Designing a minibinder against a fungal CN hydrolase domain protein

The target, a CN hydrolase domain-containing protein from Ascomycota: MVIAAVGQLCSTASMTANLAQCQTLVRKAVAAGVKALFLPEASDYIGSSTAETISLARSVQDSEFVLGLQKEAQQANIHINVGIHEPAQGGRVKNTLVWINEKGDITQRYQKVHLFDVDIKGGPMLKESASVEKGMEILRPFATPVGRVGLSICFDLRFPEVSLALKRQNAEIITYPSAFTVPTGNAHWEALLRARAIETQSYVIAAAQAGPHNEKRRSYGHSMIVNPWGEVVANLGDEYREPQIATAEIDLDLLAKIRKEIPLLRRTDIYPEV

The starting binder, 67 residues long: SDPYLDLFEKELEEIYRDNPDASEEEIIDMVLDAFGFITMFAEDDPEASRRLKALLRRILRRVKARS

Predicted complex (target, then binder):
Amino acid sequence: MVIAAVGQLCSTASMTANLAQCQTLVRKAVAAGVKALFLPEASDYIGSSTAETISLARSVQDSEFVLGLQKEAQQANIHINVGIHEPAQGGRVKNTLVWINEKGDITQRYQKVHLFDVDIKGGPMLKESASVEKGMEILRPFATPVGRVGLSICFDLRFPEVSLALKRQNAEIITYPSAFTVPTGNAHWEALLRARAIETQSYVIAAAQAGPHNEKRRSYGHSMIVNPWGEVVANLGDEYREPQIATAEIDLDLLAKIRKEIPLLRRTDIYPEV
Amino acid sequence: SDPYLDLFEKELEEIYRDNPDASEEEIIDMVLDAFGFITMFAEDDPEASRRLKALLRRILRRVKARS
Repeated sequence: MVIAAVGQLCSTASMTANLAQCQTLVRKAVAAGVKALFLPEASDYIGSSTAETISLARSVQDSEFVLGLQKEAQQANIHINVGIHEPAQGGRVKNTLVWINEKGDITQRYQKVHLFDVDIKGGPMLKESASVEKGMEILRPFATPVGRVGLSICFDLRFPEVSLALKRQNAEIITYPSAFTVPTGNAHWEALLRARAIETQSYVIAAAQAGPHNEKRRSYGHSMIVNPWGEVVANLGDEYREPQIATAEIDLDLLAKIRKEIPLLRRTDIYPEV
Repeated sequence: SDPYLDLFEKELEEIYRDNPDASEEEIIDMVLDAFGFITMFAEDDPEASRRLKALLRRILRRVKARS
């Protein structure tokens, strides 16, 4: 069995400060024998406005945060999964999750497919899509030392079609790196994560931002690992004052046993395959 | 009813109960902070920001009337 970790941090607008938090998480992961460290959505920075979020975006070649984590992965001989921003067309940003292998190479990129666009009755239209470019595909799951990983991000969690498509393509681990609000975190976070693990019979690994990022932004935390039976095997609570990890041993034999003994056969003759 | 309206109202009730000395504007700012990753999409649009605050004021006043 191999060890995975979720990292929990409180990102600010400073890539330098956020890299330092992630370097602490890498050191903790190395000390715990971790093979893959999973870091939250927007680990590179969280700004206080959409204008600041757009202005701070850097390509992966020019991001001190990304370049620093590539070096950390190489030096530590571990894999790092991390959420970042990238520049997009039309003065927007991409919400991207990258996989950095143990050689420090970026081998996978996933762009968040589901954005928060809502028309609040009696209030304004709120449109993440005005500043964020949406992704256009579900990334095929890929082999890693901890198992076959399928990537998804935050708001994707609300759409089971994503996790089912990843499971159909043989994902064993599904990610939900996030920055959930406190009220929606209290209402939905654990319930959704456990449901996704149960319905796909997969490990769920959900690294979360926690605490007050600035005067205007706060995240729920509660980074979690859920096993294929739906048990929460790691939970960091709302800790944010120091970056923290939680670990779990990934038992792919347990996963295979559950899938064999309780086969969840889809009736795609009745509803669409995803 | 609109599920985000319900979440705003529940959060406003909790903050109002827990902050008896806070002004209306302070309570609204606390709610905006709690939902910051949702409300941020109105911040660079003065009309959307004004409408969001007006909505929160209306909800808060209903909450106060029930207290």

The site includes target residues F116 to E128, where hydrophobic side chains alternate with charged residues and glycines. It also takes in T181 to P183, a mostly basic loop from E215 to R218, and a polar patch around S49 and T50. All structures and binding outcomes here are computed, and none has been measured.

The first mutant is R51Y, in binder helix 4, where arginine hydrogen-bonds to the backbone of target G123 and rests against P124. The swap is predicted to be deleterious. The mutant cannot be placed reliably on the target, so its contacts are unknown; perhaps a rigid ring fits poorly this close to the target backbone.

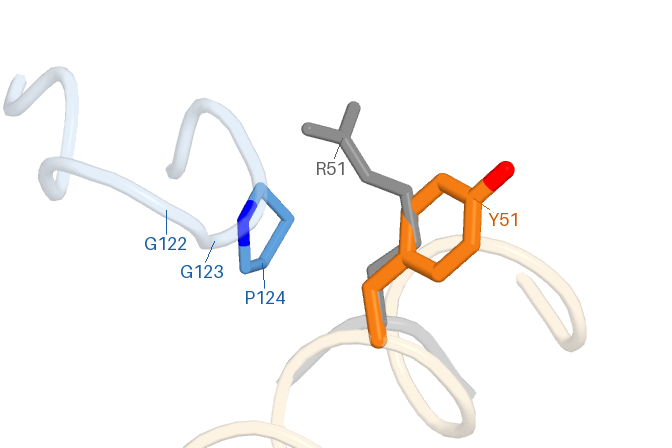
R51Y beside target G122, G123 and P124, with the old side chain gray, the new one orange and target residues blue. Only one of the repeated predictions is pictured each time, with dashes for its possible hydrogen bonds; some don't hold up in repeat predictions, and the text doesn't count them.

F41L changes a helix 3 phenylalanine that touches target F116, L126, K127 and E128. The predicted effect is neutral. Leucine keeps these neighbors except K127, suggesting that this hydrophobic contact does not require a ring. The starting design stays.

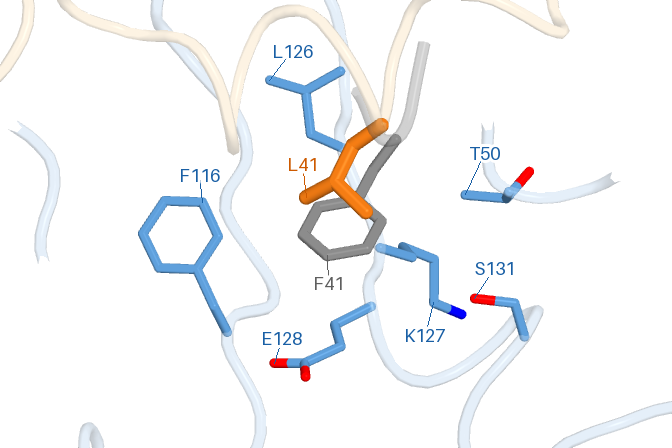
F41L near target F116, L126, K127 and E128.

D33T replaces a helix 2 aspartate that forms a salt bridge with target R218. It is expected to enhance affinity, and becomes the best design so far. Threonine hydrogen-bonds to the backbone of target E215 and lies against K216. A close fit to this loop apparently outweighs the lost charge pair.

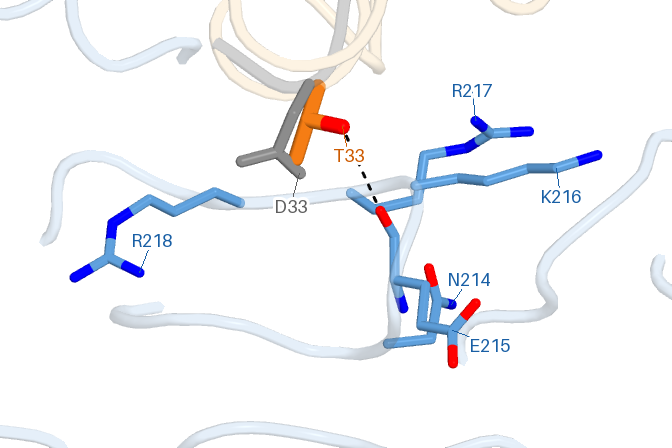
D33T beside the target loop from N214 to R218.

In helix 1, F8L swaps out a ring that leans on target I120. This is predicted to be deleterious. Leucine still reaches I120, so the contacts alone do not explain the result, though the larger ring may cover that residue better.

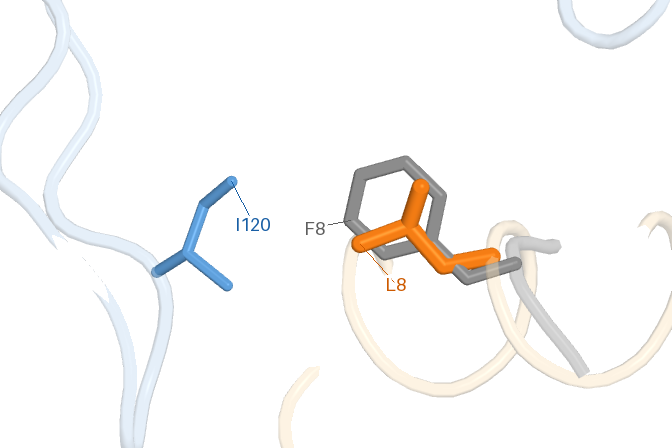
F8L next to target I120.

F37E puts an acid in helix 3, where phenylalanine touches target I46, A179, H213 and R217. Predicted affinity is essentially unchanged, and F37 stays. Glutamate keeps the A179 contact and forms a salt bridge with R217, while binder E43 loses its own bridge to that arginine. The gains and losses plausibly cancel.

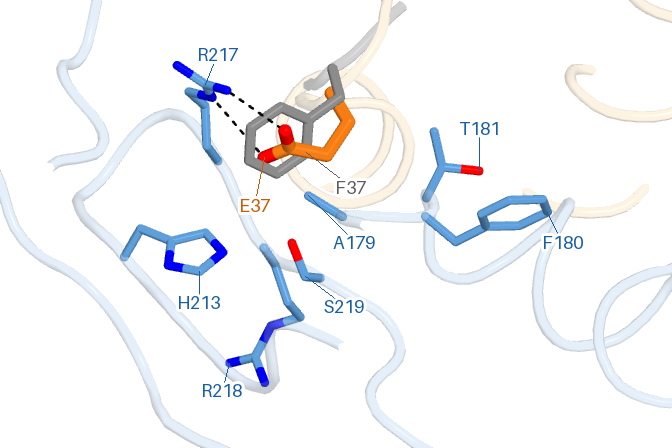
F37E among target A179, H213, R217 and R218.

M40H, also in helix 3, replaces a methionine lying against target R217. The mutant is predicted to be beneficial and is carried forward. Histidine touches target S48 and S49 as well as R217, and a polar ring probably suits these serines better than methionine does. Binder T33 and A34 also gain backbone hydrogen bonds to the target, but these appeared in neutral mutants too.

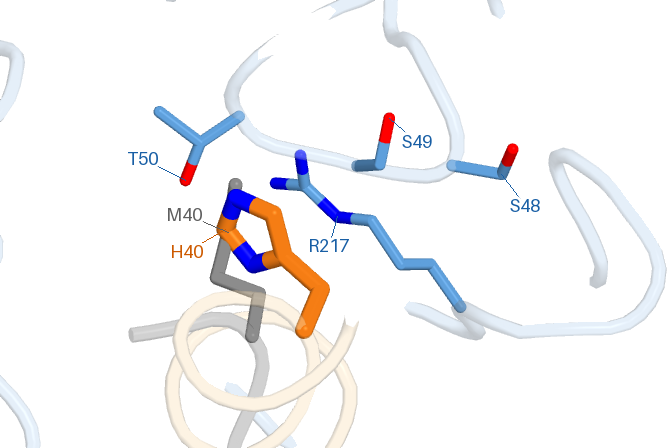
M40H near target S48, S49, T50 and R217.

A48S adds a hydroxyl to a helix 4 alanine that sits against target P124. The swap is expected to reduce affinity. Serine still meets the proline but gains no hydrogen bond to the target, so the likely cost is a polar group pressed against a nonpolar ring.

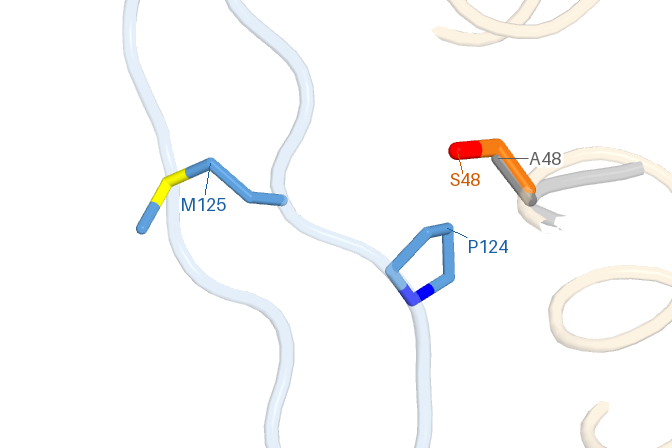
A48S beside target P124 and M125.

A34D changes a helix 2 alanine that touches target P183 and shares a backbone hydrogen bond with V182. It is predicted to be beneficial, giving a new best design so far. Aspartate keeps both interactions, adds contact with V182 and forms a salt bridge with target R218. That arginine lost its acidic partner with D33T, and supplying one from the next position probably explains the gain.

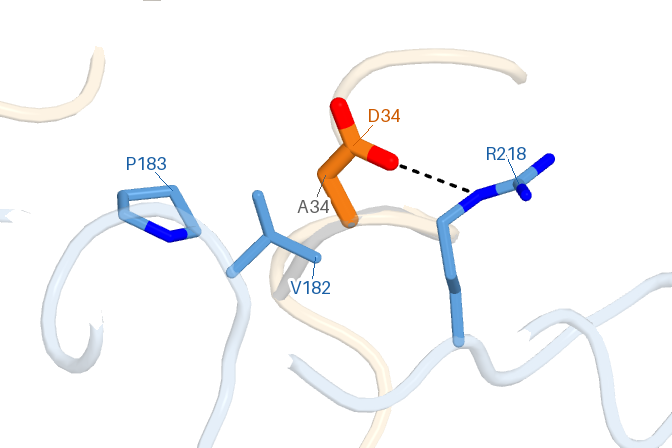
A34D with target V182, P183 and R218.

T33D restores the original aspartate, removing a threonine that now touches target K216 and R217 and hydrogen-bonds to the backbones of E215 and R218. This is expected to reduce affinity sharply. No dependable bound structure emerges, although the starting design had one with D33. With D34 now serving R218, a neighboring acid may bring mostly repulsion while giving up threonine's fit.

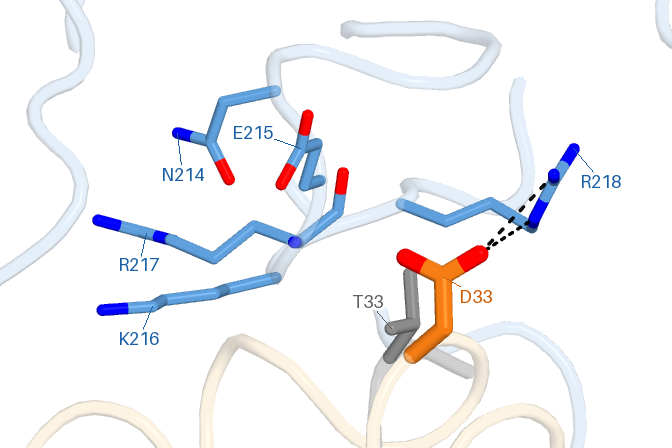
T33D beside target E215, K216, R217 and R218.

The next mutant combines I38L and F41L in helix 3. Beforehand, I38 touches target F116, V118 and L126, while F41 reaches K127 and E128. Together the swaps are predicted to be beneficial, and both are kept. L38 holds F116 and L126 but leaves V118, and L41 adds F116 and L126 to its contacts. Binder H40 also shifts from target S48 and R217 toward T50. The leucines may fit the hydrophobic surface better as a pair. F41L was neutral in an earlier design and I38L is untested alone, so neither can take the credit.

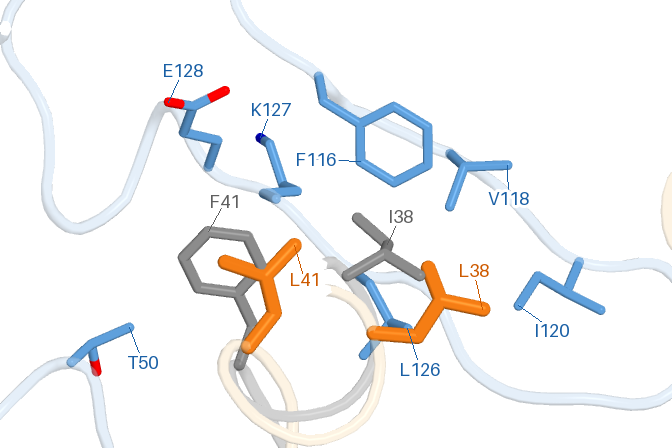
I38L and F41L near target F116, V118, L126, K127 and E128.

R51Q returns to the helix 4 arginine, which touches target G123 and P124 and hydrogen-bonds to the G123 backbone. The prediction is neutral, so R51 remains. Glutamine keeps only the P124 contact. The charge and hydrogen bond therefore seem dispensable, and the earlier result with tyrosine more likely reflects its shape.

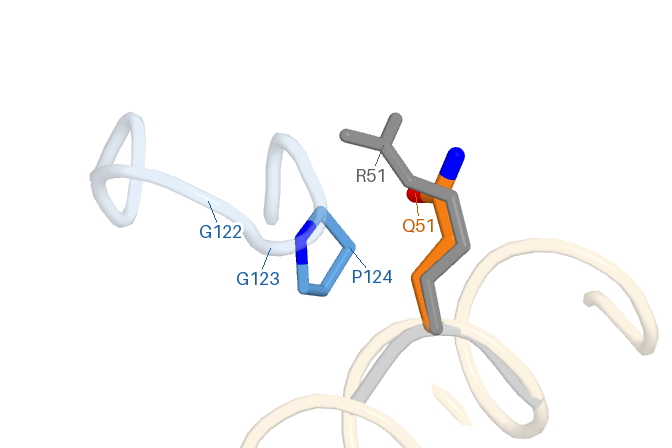
R51Q beside target G122, G123 and P124.

L5Q alters a helix 1 leucine resting on target K121. Little change in affinity is expected, and L5 stays. Glutamine hydrogen-bonds to the K121 backbone, apparently an even trade for the nonpolar contact.

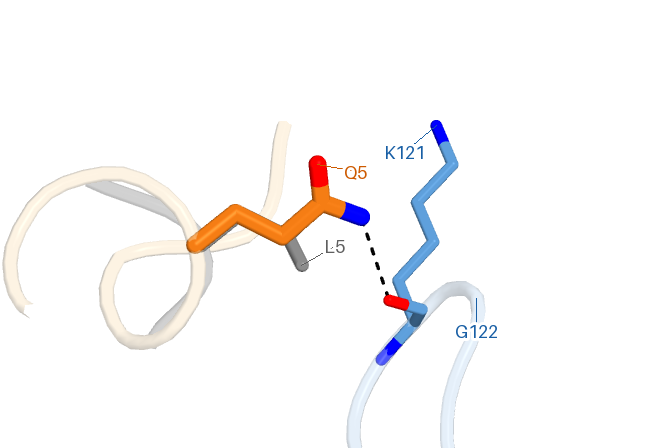
L5Q near target K121 and G122.

E14K reverses the charge of a helix 1 residue that makes no lasting contact with the target. It is predicted to be neutral and is not kept. Lysine makes no lasting contact either, which probably explains the indifference. New hydrogen bonds from binder H40 and D44 to target T53 and S49 bring no net gain.

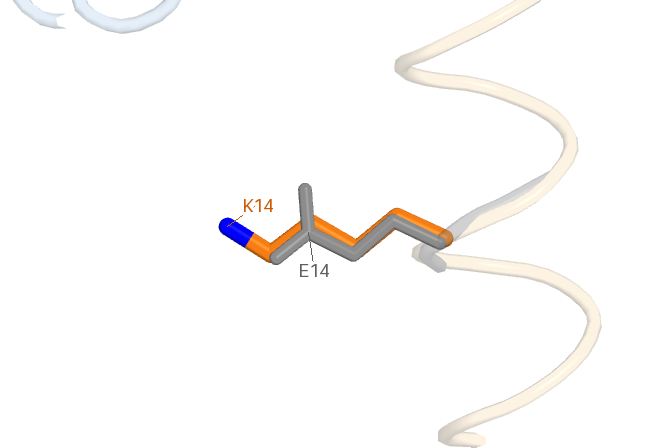
E14K, with no target residue close enough to be drawn.

L38A shortens the helix 3 leucine that lies against target F116 and L126. The swap is predicted to be strongly deleterious. Alanine touches F116 but no longer reaches L126, probably leaving a gap in the hydrophobic center of the interface that the longer isoleucine and leucine fill.

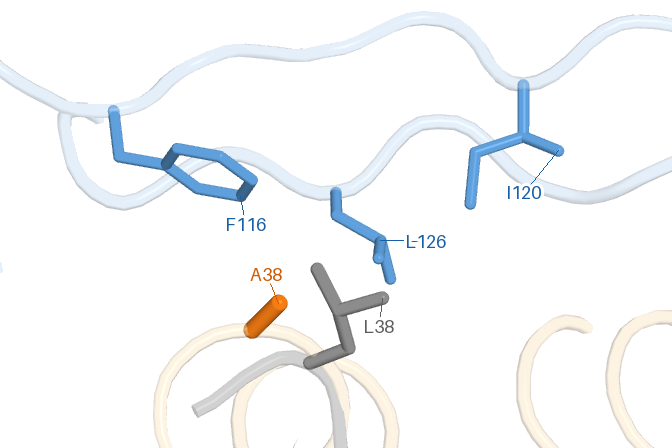
L38A near target F116, I120 and L126.

The best design overall carries D33T, A34D, I38L, M40H and F41L. Its modelled interface is confident, and it is predicted to bind far better than the starting design.

Its sequence: SDPYLDLFEKELEEIYRDNPDASEEEIIDMVLTDFGFLTHLAEDDPEASRRLKALLRRILRRVKARS

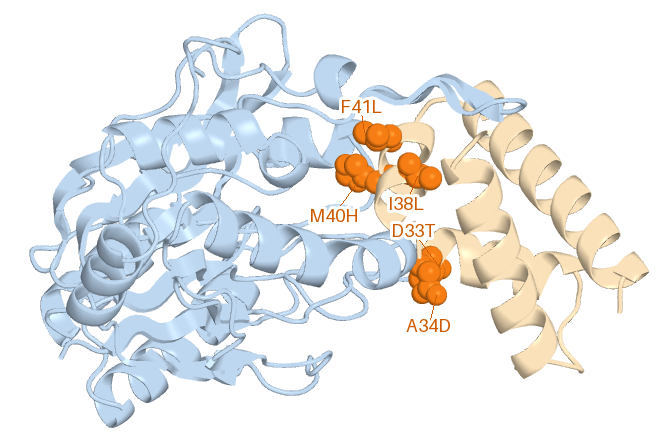
The final complex, with the target pale blue, the binder pale orange and side chains that differ from the start shown as orange spheres.

For this target, the predictions favor substantial hydrophobic side chains over F116 and L126, best supplied here by leucines at binder positions 38 and 41, along with phenylalanine at 8 against target I120. Beside the target's E215 to R218 loop, they favor threonine at binder position 33 to engage the backbone and aspartate at 34 to pair with R218. Histidine at 40 suits the target's serine and threonine patch, and alanine at 48 suits P124.

Binder positions 5, 14 and 37 tolerate the swaps tried, and 51 accepts a flexible polar side chain, either arginine or glutamine. The predictions argue against tyrosine at 51, serine at 48, leucine at 8 and, most strongly, alanine at 38 or adjacent aspartates at 33 and 34.